# Following a minibinder through its mutations

Our target is an RNA polymerase sigma-70 region 4 domain-containing protein from Bacillota.

Target sequence: MKNILYDGYLGPRLPREVQLKRVQRVMQEELTPLQRETLIAFYFQEQTLTQIAADRGVNKSTVCRTLKRAEAKLRRYLKY

Starting binder: SEEEEEDEEEASEAEAELLRRGGLAALARYKARKRRFVRQNMRENGLERLIRAAKSGKMTLEDQYEAILSIAQGIIEFDEAEAAAAQ

In silico complex, binder last:
Amino acid sequence: MKNILYDGYLGPRLPREVQLKRVQRVMQEELTPLQRETLIAFYFQEQTLTQIAADRGVNKSTVCRTLKRAEAKLRRYLKY
Amino acid sequence: SEEEEEDEEEASEAEAELLRRGGLAALARYKARKRRFVRQNMRENGLERLIRAAKSGKMTLEDQYEAILSIAQGIIEFDEAEAAAAQ
């Protein structure tokens, strides 16, 4: 059976169970724990890059790079 | 691992272009707009429970899967909205 829900936009049209299985795989195989934690801190906890850097004892540029890498993986593996 | 460098190169190109066009301030404003867009999308999809769980430090692993999915959907939709506005 073809994906009968597909008729335009490619990403969020997949069944939610399929999307969650993709996320589980990406989190297990592609995202590091640090990348996952950085995404959650920035988007859900609304921490600034400065706050995240201070909490971890690293430069802000290091946090920025971690966030960029994490977002690139989401775009690569979870788009469509 | 080796795949981190590939991801870094892809991300660097996209954000490097933004940095060239408008500097650090433009990059910071872009990141803030993206975060706001993604967060509003979460609210419209009824995900305030996940936001509260994250702020209290009590996300389960399953909450984290749902959180990551919502972030991914939000940034993809944000990219499409930004591309449409640039046309």

Every structure we discuss, and every gain, loss or tie in binding, is computed rather than measured.

## Step 1: E10L+E15D

With E10L+E15D, the binder's predicted hold on the target is unchanged. Both mutations sit in the binder's helix 1. Position 10 gives up a marginal contact with target R76. The shorter D15 avoids the like charge of target E71, but only grazes target K68, where E15 rested. The starting design remains the current lead.

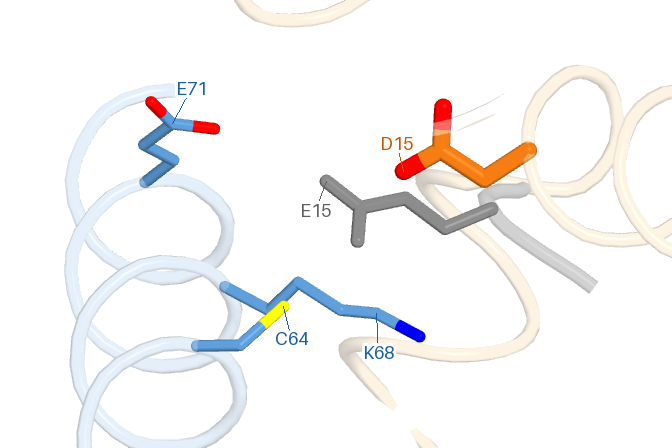
E15D beside target C64, K68 and E71, with the old side chain gray, the new one orange and target residues blue. Each close-up shows one of several predicted models, with close polar atoms joined by dashes; the text counts only contacts that most of the models share.

## Step 2: R39N+I68F+I76Y

Against the current lead, the R39N+I68F+I76Y variant ties on predicted affinity, so we leave it behind. In binder helix 2, N39 trades a salt bridge to target E46 for hydrogen bonding. In helix 4, F68 leaves target V23 and reaches L31 and I40, while Y76 moves from target K79 to Y9, P12 and L78. Binder Q64 loses its hydrogen bond to target R36. Gains and losses may simply cancel.

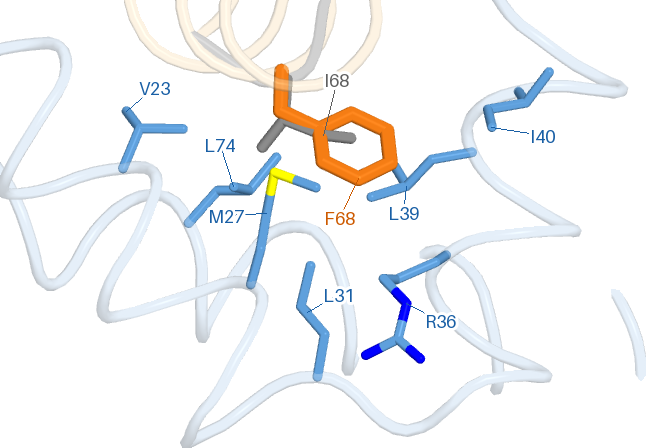
I68F among target V23, M27, L31, R36, L39 and I40.

## Step 3: S12Q+E15L+I75V

With S12Q+E15L+I75V in place, predicted binding is about the same as for the current lead, which stays. Both helix 1 positions let go of target K68. In helix 4, the smaller V75 keeps target Y43 and E71 but no longer reaches L74 or R75. Binder I76 picks up target R75, which may compensate.

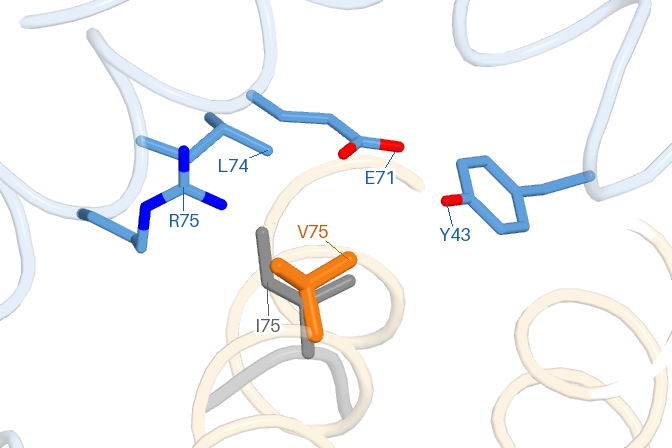
I75V with target Y43, E71, L74 and R75.

## Step 4: I68T+I71V

Once I68T+I71V is introduced, the modelled interaction weakens, and the pair is dropped. Look at what these helix 4 isoleucines cover. Position 68 loses target R36 and L39, and position 71 loses target L39 and L74. Smaller side chains, one of them polar, probably leave this largely hydrophobic surface underfilled, though we cannot separate their effects.

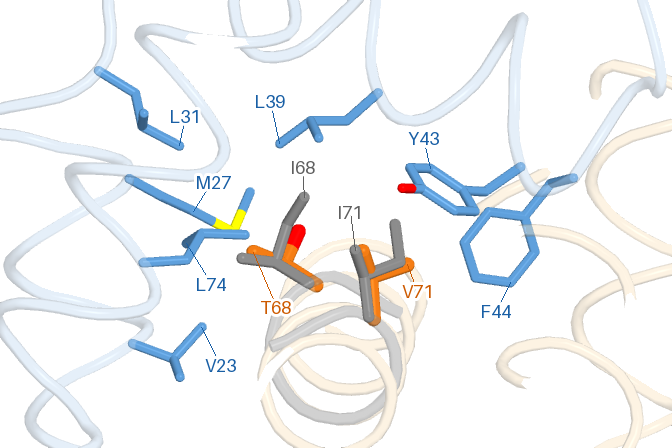
I68T+I71V facing target V23, M27, L39, Y43, F44 and L74.

## Step 5: A25S+K34N+I71V

With A25S+K34N+I71V, the binder's computed hold loosens, so the current lead stands. In helix 2, position 25 has no lasting contact before or after, while N34 forfeits the salt bridge to target E71. Binder V71 again falls short of target L39. Either loss could matter, and new contacts elsewhere apparently fail to make up the difference.

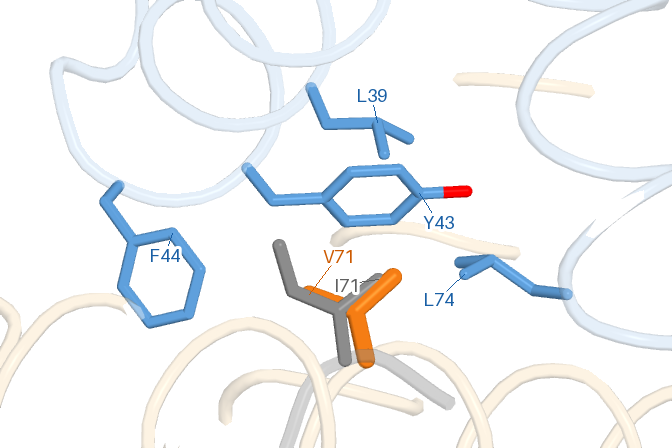
I71V beside target L39, Y43, F44 and L74.

## Step 6: E8Y+M42Y+E66D

Against the current lead, E8Y+M42Y+E66D loses on predicted affinity and is set aside. Binder Y42 still lies against target F44, and binder D66 still pairs with target R16. The visible change is in helix 1, where the uncharged Y8 cannot replace glutamate's salt bridge to target R69. That is a plausible cost, but so is the added bulk at binder position 42.

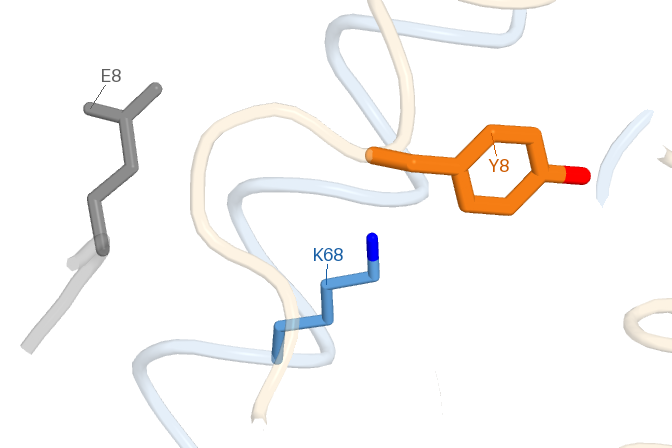
E8Y near target K68, with the old binder laid onto the new pose.

## Step 7: E15Q+R35E

With E15Q+R35E in place, predicted binding is stronger than for the current lead, and this variant takes over. Q15 removes a negative charge near target E71. In helix 2, E35 still touches target F42 but gives up arginine's hydrogen bonds to the target backbone. Binder R39 now bonds to the backbone of target F42 and loses its salt bridge to E46, while binder L47 meets target F44.

Charge relief is a tempting explanation, but remember that steps 1 and 3 ease the same repulsion and only tie. The contacts do not fully explain this gain.

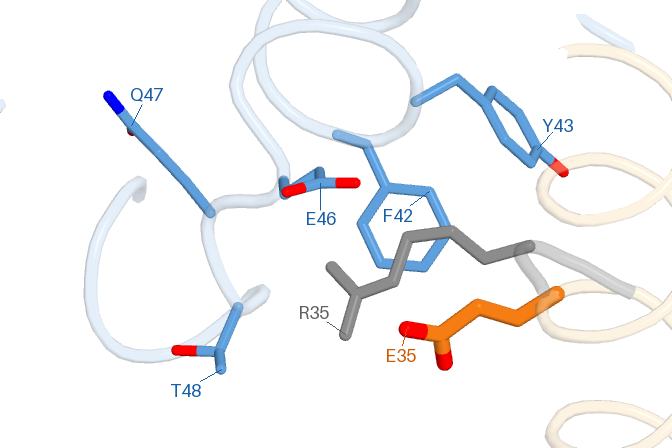
R35E with target F42, Y43, E46 and Q47.

## Step 8: K34Q+L61I

Once K34Q+L61I is introduced, the predicted interaction stays about as strong, and neither mutation is kept. Q34 exchanges the salt bridge to target E71 for hydrogen bonds with target Y43, E71 and R75, perhaps an even trade. Notice that glutamine reaches partners the shorter asparagine misses in step 5. In helix 4, I61 only brushes target M27.

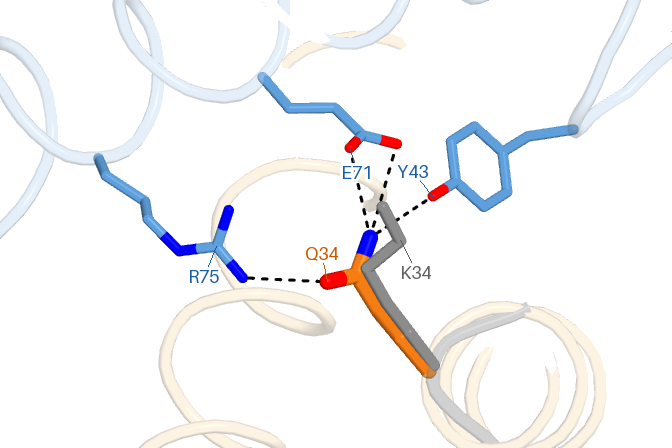
K34Q beside target Y43, E71 and R75.

## Step 9: M42W+A72N

With M42W+A72N, the predicted hold loosens drastically, and the variant is discarded. It cannot be placed reliably on the target, so we have only the old contacts to go on. Binder M42 lies against target Y43 and F44, and binder A72, in helix 4, against target L74 and L78. A bulky tryptophan or a larger, polar asparagine may not fit such spaces.

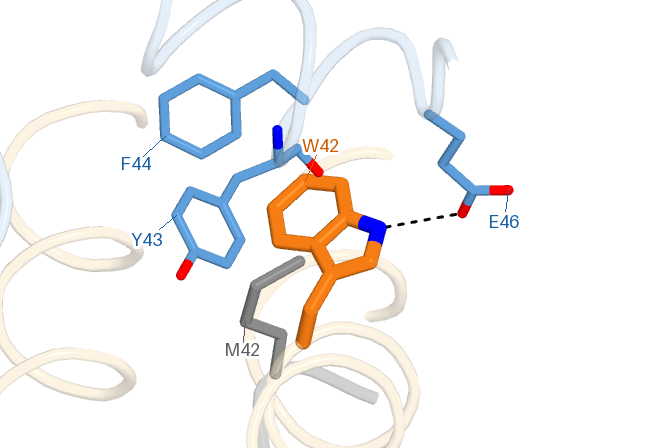
M42W with target Y43, F44 and E46.

## Step 10: A67L+A72S

Against the current lead, A67L+A72S loses heavily on predicted affinity and goes no further. Yet both helix 4 positions keep their partners: L67 touches target F44 and adds I40, and S72 stays on target L74 and L78. Elsewhere, binder E8 loses its salt bridge to target R69, and binder L50 leaves target F44. Crowding by leucine or burial of serine's hydroxyl could be responsible, but the contacts alone hardly explain so large a drop.

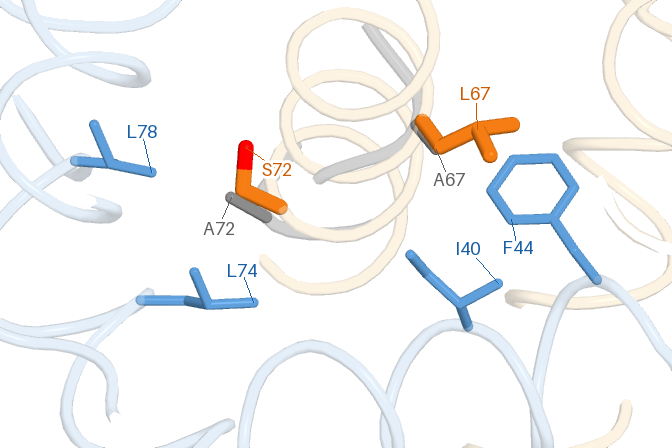
A67L+A72S facing target I40, F44, L74 and L78.

## Step 11: E10D+Y65M+Q73N

With E10D+Y65M+Q73N in place, computed binding roughly matches that of the current lead, which we keep. Binder positions 10 and 73 have little contact to lose. In helix 4, M65 covers target V23, Q24 and M27, as tyrosine does, and adds L20. This patch seems to accept a flexible hydrophobic chain in place of a ring.

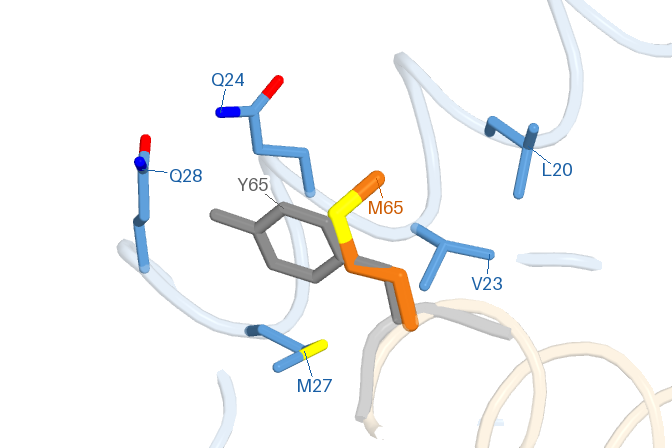
Y65M against target L20, V23, Q24 and M27.

## Step 12: D7Y+R39G+L69F

Once D7Y+R39G+L69F is introduced, the modelled interaction weakens, and the current lead stays. Each mutation gives something up. In helix 1, Y7 hydrogen-bonds to target R76 but loses the salt bridge. G39 loses arginine's contacts with target F42 and E46, and glycine tends to destabilize helices. In helix 4, F69 keeps target V23 but leaves Q19 and L20, so a bigger side chain need not cover more.

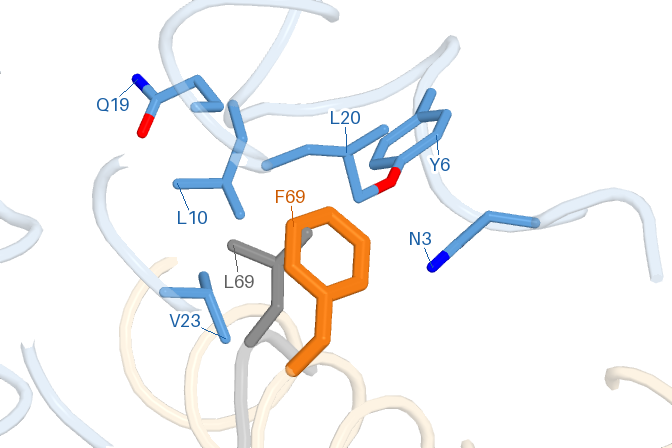
L69F near target Q19, L20 and V23.

## Step 13: S12W+M59V

With S12W+M59V, the binder's hold is predicted to loosen, so neither is carried forward. In helix 1, W12 loses serine's hydrogen bond to target K68. In the loop before helix 4, V59 touches target F44 instead of I40, and binder L47 comes off that same phenylalanine. The cost may be polar, a matter of packing, or both.

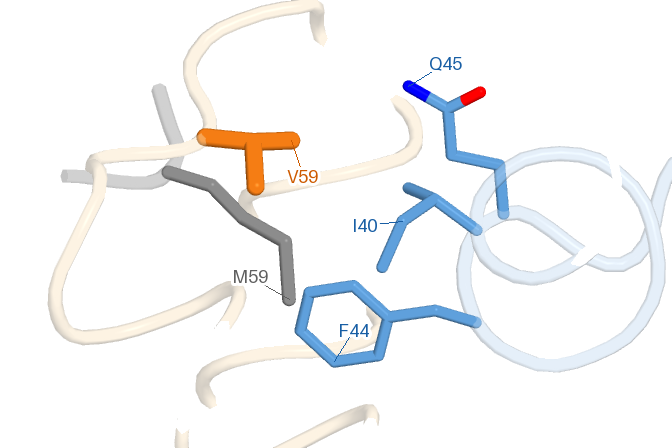
M59V with target I40, F44 and Q45.

## Step 14: M42I+M59I+I68L

Against the current lead, M42I+M59I+I68L ties on computed affinity and is not adopted. Binder I42 keeps target Y43 and F44, while binder I59 only skims target I40. Binder L68 holds target M27 and L39, swapping V23 for R36. These exchanges preserve hydrophobic character and approximate size, which may be why they are tolerated.

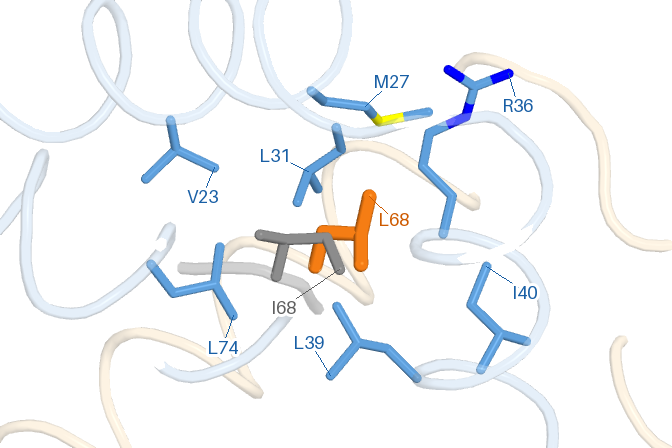
I68L among target V23, M27, R36 and L39.

## Step 15: K31R+K34Q+M42I

With K31R+K34Q+M42I in place, predicted binding is stronger, and this variant becomes the current lead. All three sit in helix 2. Where K31 merely grazes target C64, R31 lies along target K68 and forms a salt bridge with E71. Binder Q34 again hydrogen-bonds to target Y43, E71 and R75, and binder I42 stays on target Y43 and F44.

We have already seen K34Q and M42I in ties. One reading is that arginine restores the charge pairing that glutamine gives up, but no variant isolates K31R, so the credit belongs to the combination.

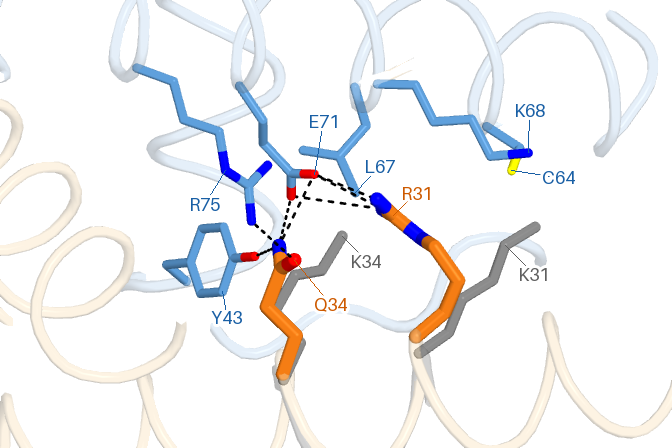
K31R+K34Q with target Y43, C64, K68, E71 and R75.

## Step 16: E4W+D7W+E80V

Once E4W+D7W+E80V is introduced, the predicted interaction is essentially as strong as before, and the current lead stands. Binder W4 and V80 make no lasting contact, where the glutamates make only marginal ones. Binder W7 leans on target R76 without the salt bridge. That bridge therefore looks dispensable, at least when a broad ring takes its place.

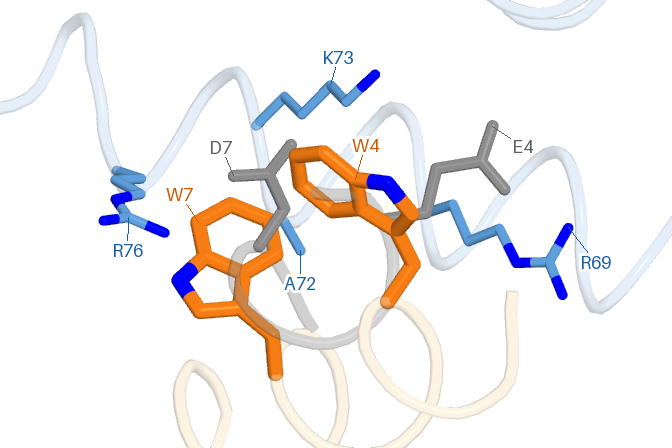
E4W+D7W near target R69, A72, K73 and R76, with the old binder laid onto the new pose.

## Step 17: L61I+A81R

With L61I+A81R, the modelled hold is unchanged, and so is the current lead. These positions lie toward opposite ends of helix 4. I61 again just brushes target M27, and position 81 finds no steady partner as alanine or arginine. Both are probably too peripheral to matter much.

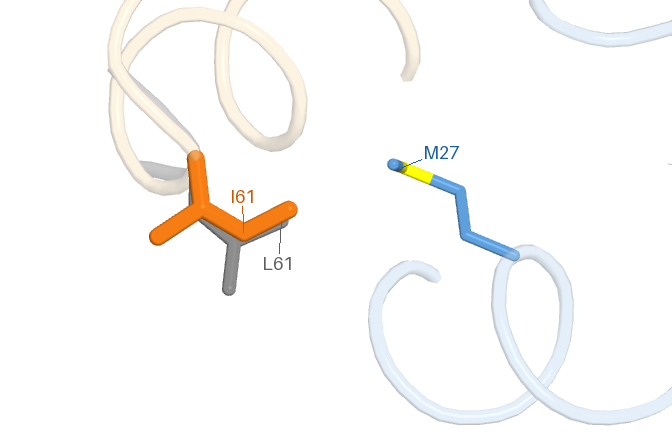
L61I beside target M27.

## Step 18: R31T+V38T+L69P

Against the current lead, R31T+V38T+L69P loses by a wide margin on predicted affinity and is rejected. The binder shifts on the target. T31 loses the salt bridge to target E71 and touches L49 instead, and binder Q34 parts from target E71 and R75. T38 still meets target Y43, but P69 keeps only target L20. Proline lacks the backbone hydrogen a helix needs, so distortion of helix 4 may add to the losses along helix 2.

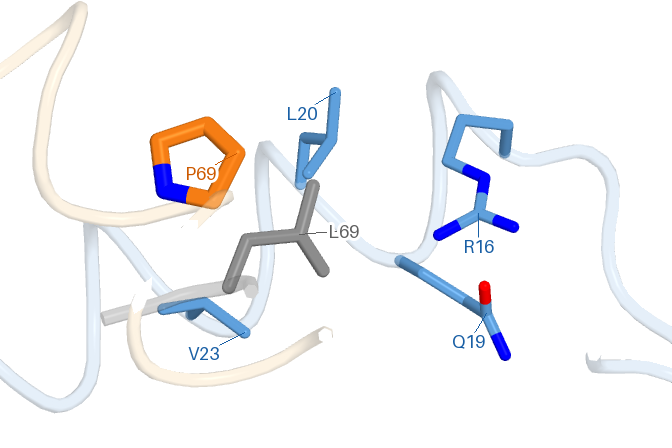
L69P with target R16, Q19, L20 and V23.

## The resulting design

The best design overall comes from step 15. It carries E15Q+K31R+K34Q+R35E+M42I, has a confidently modelled interface, and is predicted to bind more strongly than the start.

Final binder: SEEEEEDEEEASEAQAELLRRGGLAALARYRARQERFVRQNIRENGLERLIRAAKSGKMTLEDQYEAILSIAQGIIEFDEAEAAAAQ

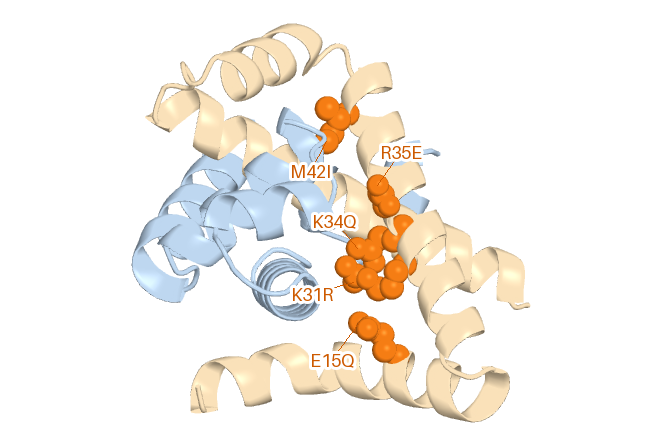
The whole final complex, with the target pale blue, the binder pale orange and side chains that differ from the start as orange spheres.

## What this target wants from a binder

So what do the predictions favor? First, a well-fitted hydrophobic face on helix 4. Binder positions 65, 68, 69, 71 and 72 cover a target surface that includes V23, M27, L39 and L74. Position 65 accepts tyrosine or methionine, and 68 accepts isoleucine, leucine or phenylalanine. Binder L69, I71, A67 and A72 look best left alone, although they are only ever changed alongside other residues.

Second, they favor nonpolar side chains around target Y43 and F44, supplied by binder V38, L47, L50, I51 and M59, with methionine or isoleucine at 42.

Third, they favor polar partners around that core: binder R31 with Q34 at target E71 and R75, and binder Q15 with E35. The best design also retains acidic binder E8, E66 and D79 opposite target R69, R16 and R75, respectively.

The predicted losses, all from combined mutations, caution against shrinking binder positions 68 and 71, enlarging 67, putting polar groups at 72 or aromatic rings at 42, and placing glycine or proline within the contacting helices.